# Substitutions in a minibinder against GDP-mannose pyrophosphatase

The target was a bacterial GDP-mannose pyrophosphatase.

Target sequence: MVEIKTLSSRTVYQNQWMRLREDSIERKDGSQGIYSVVEKPDFAVILPVEGDQVYVVEQYRYPLGVRTLELPQGAWELSPGEAPETVARGELAEETGLRARTLTWVGYQKLAQGYSTQGYHIWLASDFEQGAQALDAEEIGLVCRHMPVSEFAGRIASGEITDATSVSAFLLARLKGLV

Starting binder sequence: SEKEELRRRVQIDLGIVRYFIRKFPRKKELAGSSAEIAALSARRRAYEAERRQKEQLLAQLQEELAQ

A model of the two together, with the target as the first chain:
Amino acid sequence: MVEIKTLSSRTVYQNQWMRLREDSIERKDGSQGIYSVVEKPDFAVILPVEGDQVYVVEQYRYPLGVRTLELPQGAWELSPGEAPETVARGELAEETGLRARTLTWVGYQKLAQGYSTQGYHIWLASDFEQGAQALDAEEIGLVCRHMPVSEFAGRIASGEITDATSVSAFLLARLKGLV
Amino acid sequence: SEKEELRRRVQIDLGIVRYFIRKFPRKKELAGSSAEIAALSARRRAYEAERRQKEQLLAQLQEELAQ
């Protein structure tokens, strides 16, 4: 079942968020090449819904140089072995202050399988107790707000929301009849 | 039951605050004014206070439910 052989592998760069490796590979026809792979921990994307309202965050995305409207999402890069549900509850509470008593797993997606191992678990969250946000330094200026689910869907359809993981999470939940 | 539901809510709160505490040491880059460092210390103390409160309440609820 291996279509491309790994001949050797080396770490090119690593920090607390990612590992970049470069593999020497051999294809089926015997030709050789290289493949660069970004390793990152899986993360959680949370669709928090109460009644007809969805909770969203706005934050600055350094690689893009702009603020974006997104579903709450995150990972704990220093503890990649955390159970996905624990990460989802923790990241939701961290970013929004919402302490969800109900979490329903919606699905799992790969983010960028052409060059990265990273995926994400999608959760539907409900039945909240409101606490204080617990933003870390990388999230300074993150704002939580809410809007009607229909408005959020409209912003996806218009292209205002460009975060693929938020779009995928919402649409998968809708396809499954959960929202 | 109402007491079983309260235990569940306390367990969730405790899990969340423990998550906050575990992530807090990642602030090795603690740099800033004295006021900023004091605010971070107060946040940690608040998380630790909630953890202790929830641990105590959980122990009480578990004992009561065992009866």

All structures and binding effects here were computed and would need confirming by experiment.

## Step 1: I to E at position 12

I12, in the binder's first helix, lay against target R89 and R101. Basically, substituting E pushed predicted binding neither up nor down. The pose shifted, and E12 formed salt bridges with both arginines while still packing against R89. Charge pairing may have made up for lost hydrophobic contact, and the starting design remained the parent sequence.

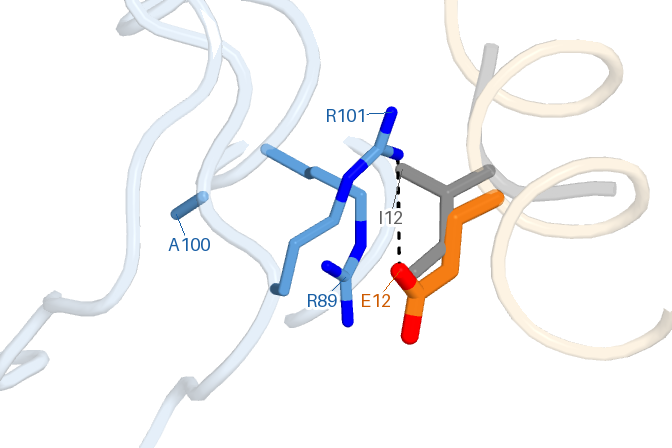
I to E at position 12 near target R89 and R101, with the old side chain gray, the new one orange and target residues blue. Only one of the repeated predictions is pictured each time, with dashes for its possible hydrogen bonds; the discussion ignores those that don't recur across predictions.

## Step 2: R to K at position 26 and Y to R at position 47

Binder R26, in the first helix, had no stable target contact, while Y47, in the second, grazed target A134. Of the parent sequence and this variant, the parent was predicted to bind far better. The variant could not be placed reliably on the target, so neither substitution could be singled out.

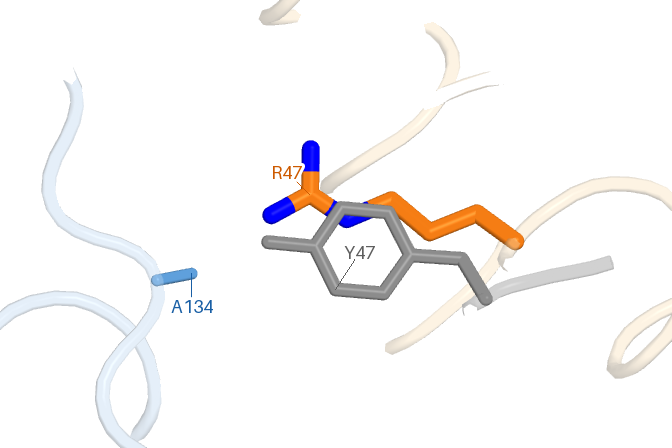
Y to R at position 47, beside target A134.

## Step 3: R to Q at position 8 and I to W at position 16

In the first helix, R8 hydrogen-bonded to the backbone of target R101, and I16 rested on target A93 and R99. Relative to the parent sequence, these substitutions made a much poorer predicted binder. No dependable pose emerged. The bulky tryptophan may have crowded the interface, although losing R8 could also have mattered.

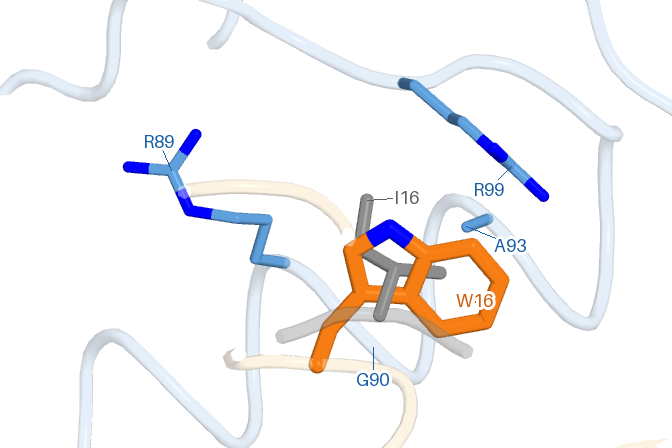
I to W at position 16, among target R89, G90, A93 and R99.

## Step 4: L to I at position 30

L30, late in the first helix, made no lasting contact with the target. In the model, isoleucine appeared to leave binding no better or worse. I30 made none either, which probably explained the tolerance.

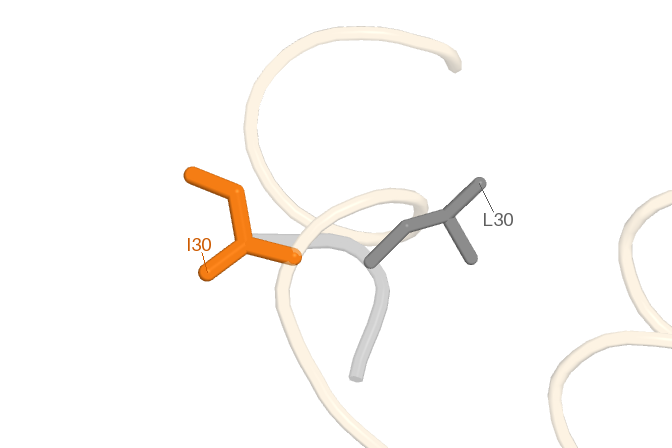
L to I at position 30, with no target residue near enough to draw.

## Step 5: R to N at position 9

R9, in the first helix, formed a salt bridge with target E129 but also pressed against the positively charged target R101. The asparagine variant probably bound better, according to the prediction. N9 gave up the bridge and kept the packing on R101, suggesting that relief from repulsion outweighed the loss. This variant became the parent sequence.

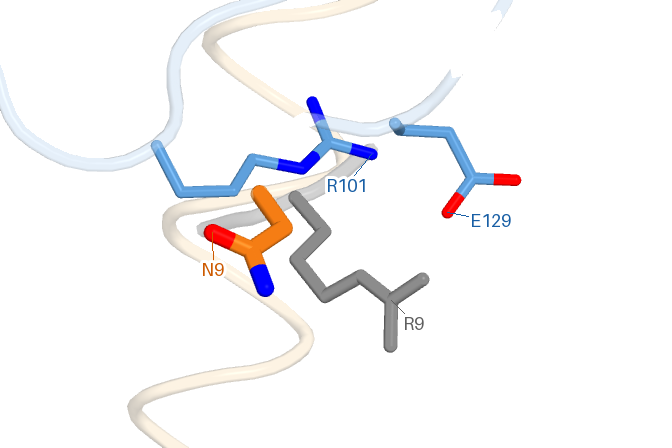
R to N at position 9, near target R101 and E129.

## Step 6: K to R at position 27

K27, in the first helix, had no consistent partner on the target. Arginine moved computed binding essentially nowhere. R27 kept the charge and likewise found no partner, and the parent sequence stood.

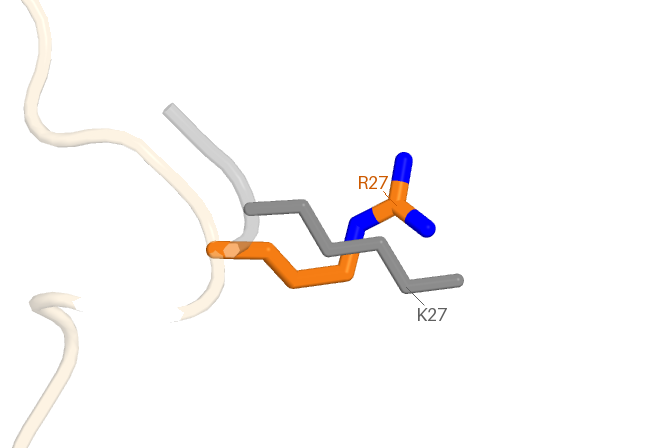
K to R at position 27, with no target residue in drawing range.

## Step 7: L to I at position 30 and Q to A at position 56

Neither L30 nor the second helix's Q56 touched the target steadily. Between the parent sequence and the variant, neither was the better predicted binder. I30 only brushed target Q16 and E138, and A56 stayed clear, so both positions seemed peripheral. The substitutions were not kept.

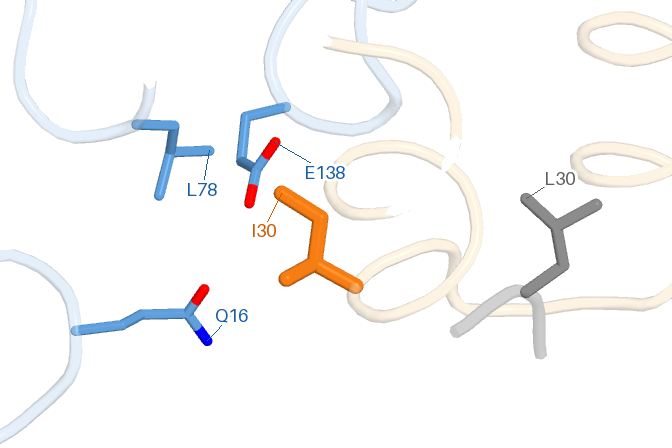
L to I at position 30 near target Q16, L78 and E138, with the old binder laid onto the new pose.

## Step 8: I to A at position 12

The parent's I12 still packed against target R89 and R101. Compared with the parent sequence, alanine made a poorer predicted binder. A12 touched R89 but no longer reached R101. Since glutamate had been tolerated here, the position seemed to need a side chain that engaged both arginines, by packing or by charge.

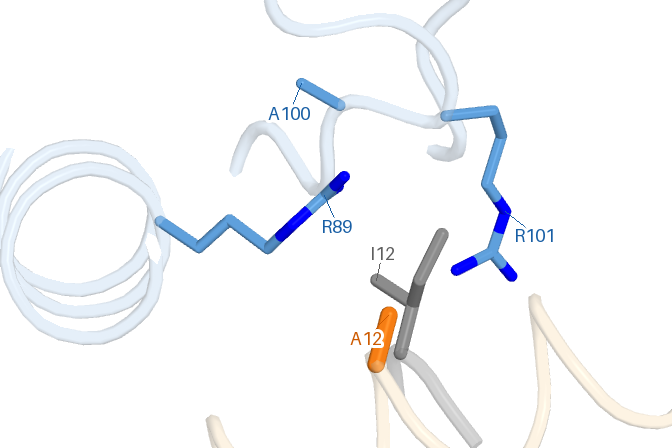
I to A at position 12, beside target R89, A100 and R101.

## Step 9: K to V at position 23

K23, in the first helix, lay along target W76 and formed salt bridges with target E91 and E94. In the model, valine appeared to leave the design worse at binding. The pose moved, and V23 merely skimmed target S79. A short, neutral side chain presumably could replace neither lysine's reach nor its charge.

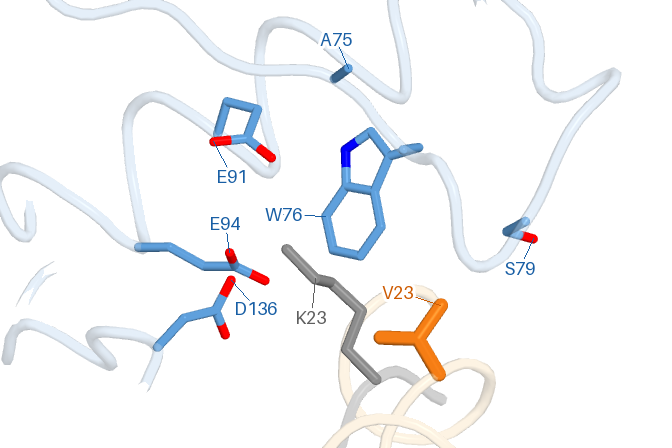
K to V at position 23, among target W76, S79, E91 and E94.

## Step 10: D to P at position 13

D13, within the first helix, paired with the positive charges of target R99 and R101. The proline variant probably bound worse, by the computed estimate. P13 had only slight contact with target E129, and in the shifted pose binder N9, I16 and Y19 each lost packing. Proline removed the charge and, lacking a backbone NH, may also have distorted the helix.

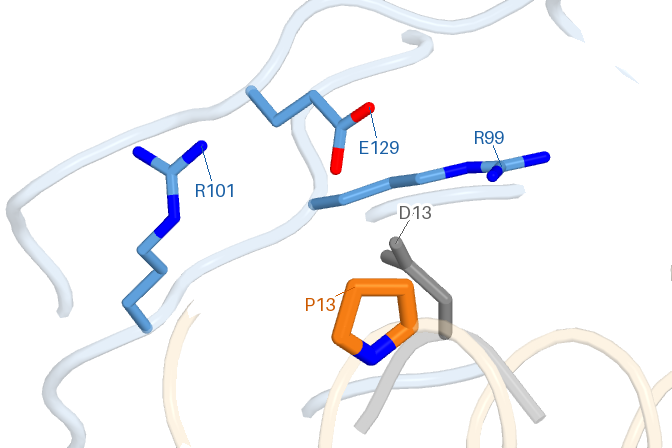
D to P at position 13, near target R99, R101 and E129.

## Step 11: R to Y at position 8 and E to A at position 50

In this parent, R8 had no firm target contact, while E50, in the second helix, formed a salt bridge with target R99. Basically, the two substitutions pushed predicted binding sharply downward. The variant had no trustworthy pose. Losing the bridge was a plausible cause, but the tyrosine's effect could not be separated from it.

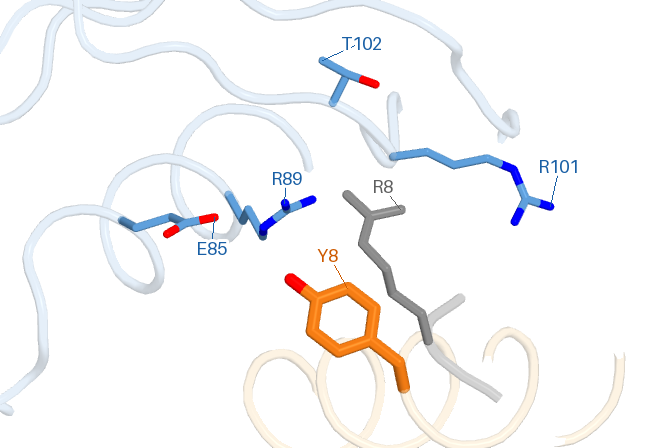
R to Y at position 8, near target E85, R89, R101 and T102.

## Step 12: E to A at position 29 and R to Q at position 43

E29, in the first helix, had no regular target contact, and R43, in the second, lightly touched target A134 and L135. Neither the parent sequence nor the variant emerged as the better predicted binder. Neither new residue held a target contact, and the old ones had apparently contributed little. The parent was retained.

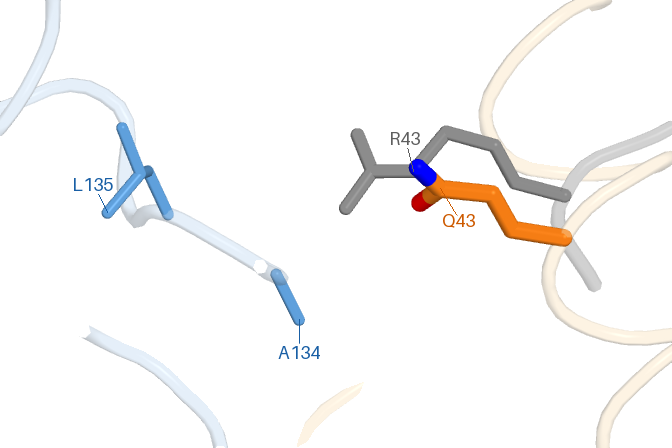
R to Q at position 43, near target A134 and L135.

## Step 13: F to L at position 20 and R to Q at position 43

F20, in the first helix, packed against target A93, E94 and A134, while R43 sat at the interface's edge. Relative to the parent sequence, the pair made a better predicted binder. L20 packed only on E94, and Q43 grazed A134. Binder Y19 gained packing on target E91 and binder K27 a salt bridge with E94, although binder I16 lost contact with A93.

The smaller leucine may have let the helix settle better. Step 12 hinted that Q43 did little, but leucine was never tested alone. Both substitutions were carried forward.

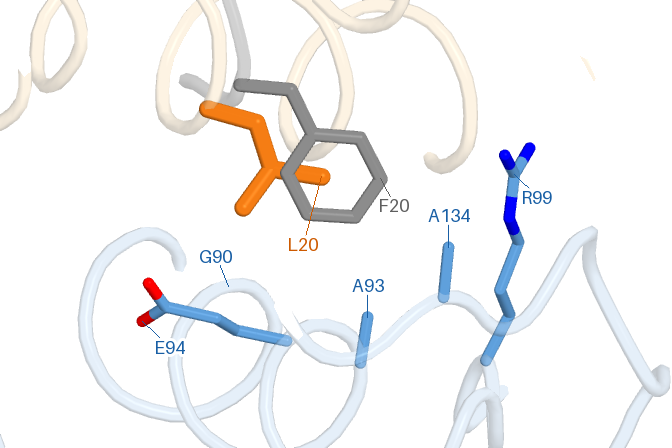
F to L at position 20, among target A93, E94 and A134.

## Step 14: P to E at position 25 and R to I at position 44

Neither P25, in the first helix, nor R44, in the second, had a persistent target contact. In the model, the substitutions appeared to leave the design better at binding. The new residues also stayed off the target, so their contacts did not explain the gain. Binder F24 now packed on target A134, while K27 lost its bridge to E94. Removing proline may have steadied the helix, but I44 could equally have contributed. Both entered the parent sequence.

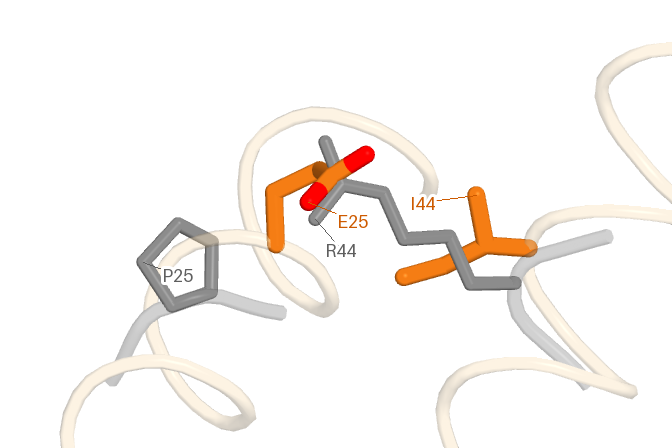
P to E at position 25 and R to I at position 44, with no target residue close enough to show.

## Step 15: Y to R at position 19 and L to E at position 20

Y19, in the first helix, nestled against target W76, E82, T86, V87 and G90 and hydrogen-bonded to E91. Its neighbor L20 rested on target E94. The variant probably bound far worse, the prediction indicated. It had no credible pose. Losing the aromatic ring, placing an acid beside E94, or both could have been responsible.

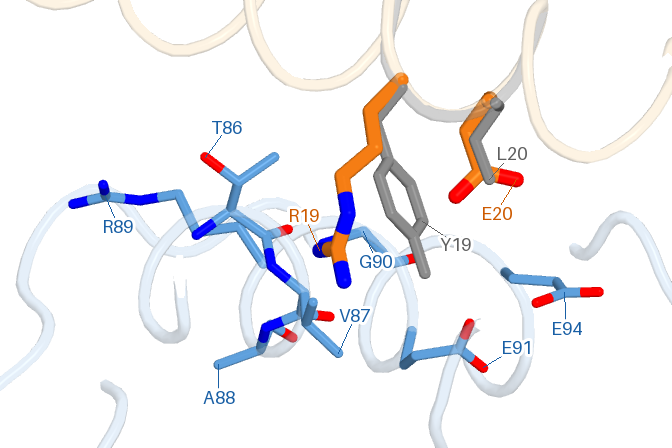
Y to R at position 19 and L to E at position 20 near target V87, G90, E91 and E94, with the variant laid onto the earlier design's pose.

## Step 16: E to R at position 50

E50 still formed its salt bridge with target R99. Arginine pushed predicted binding steeply downward. R50 put a positive charge beside R99, and binder K54 no longer lay near that residue. Turning attraction into repulsion was the likely cause, consistent with step 11, where this acid was also lost.

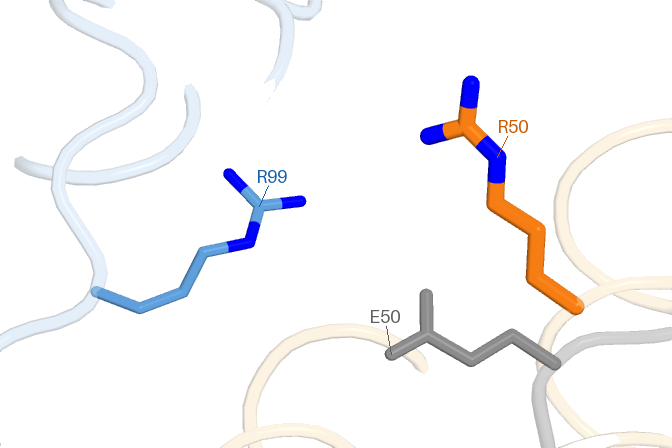
E to R at position 50, beside target R99.

## The resulting design

The best design was the variant from step 14, carrying N9, L20, E25, Q43 and I44. It was predicted to bind far better than the starting design, with a confidently modelled interface.

Final binder sequence: SEKEELRRNVQIDLGIVRYLIRKFERKKELAGSSAEIAALSAQIRAYEAERRQKEQLLAQLQEELAQ

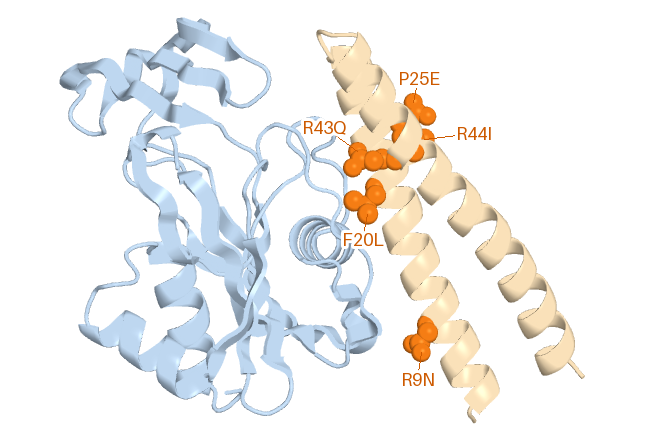
The final complex, with the target pale blue, the binder pale orange and side chains that differ from the start as orange spheres.

## What the predictions favored

The binder's first helix carried most of the interface. Against the target's basic patch of R89, R99 and R101, the predictions favored acids at binder positions 13 and 50, neutral asparagine over arginine at 9, and isoleucine or glutamate over alanine at 12. Against target W76, E91 and E94, they favored a long, positive side chain at 23. They also supported keeping I16 and aromatic Y19 and using leucine at 20, though these positions were changed only in pairs.

The predictions disfavored a positive charge at 50, proline at 13 and short side chains at 12 or 23. Conservative substitutions at 27 and 30 made little difference, yet positions off the interface still deserved attention, since changing 25 and 44 together improved predicted binding.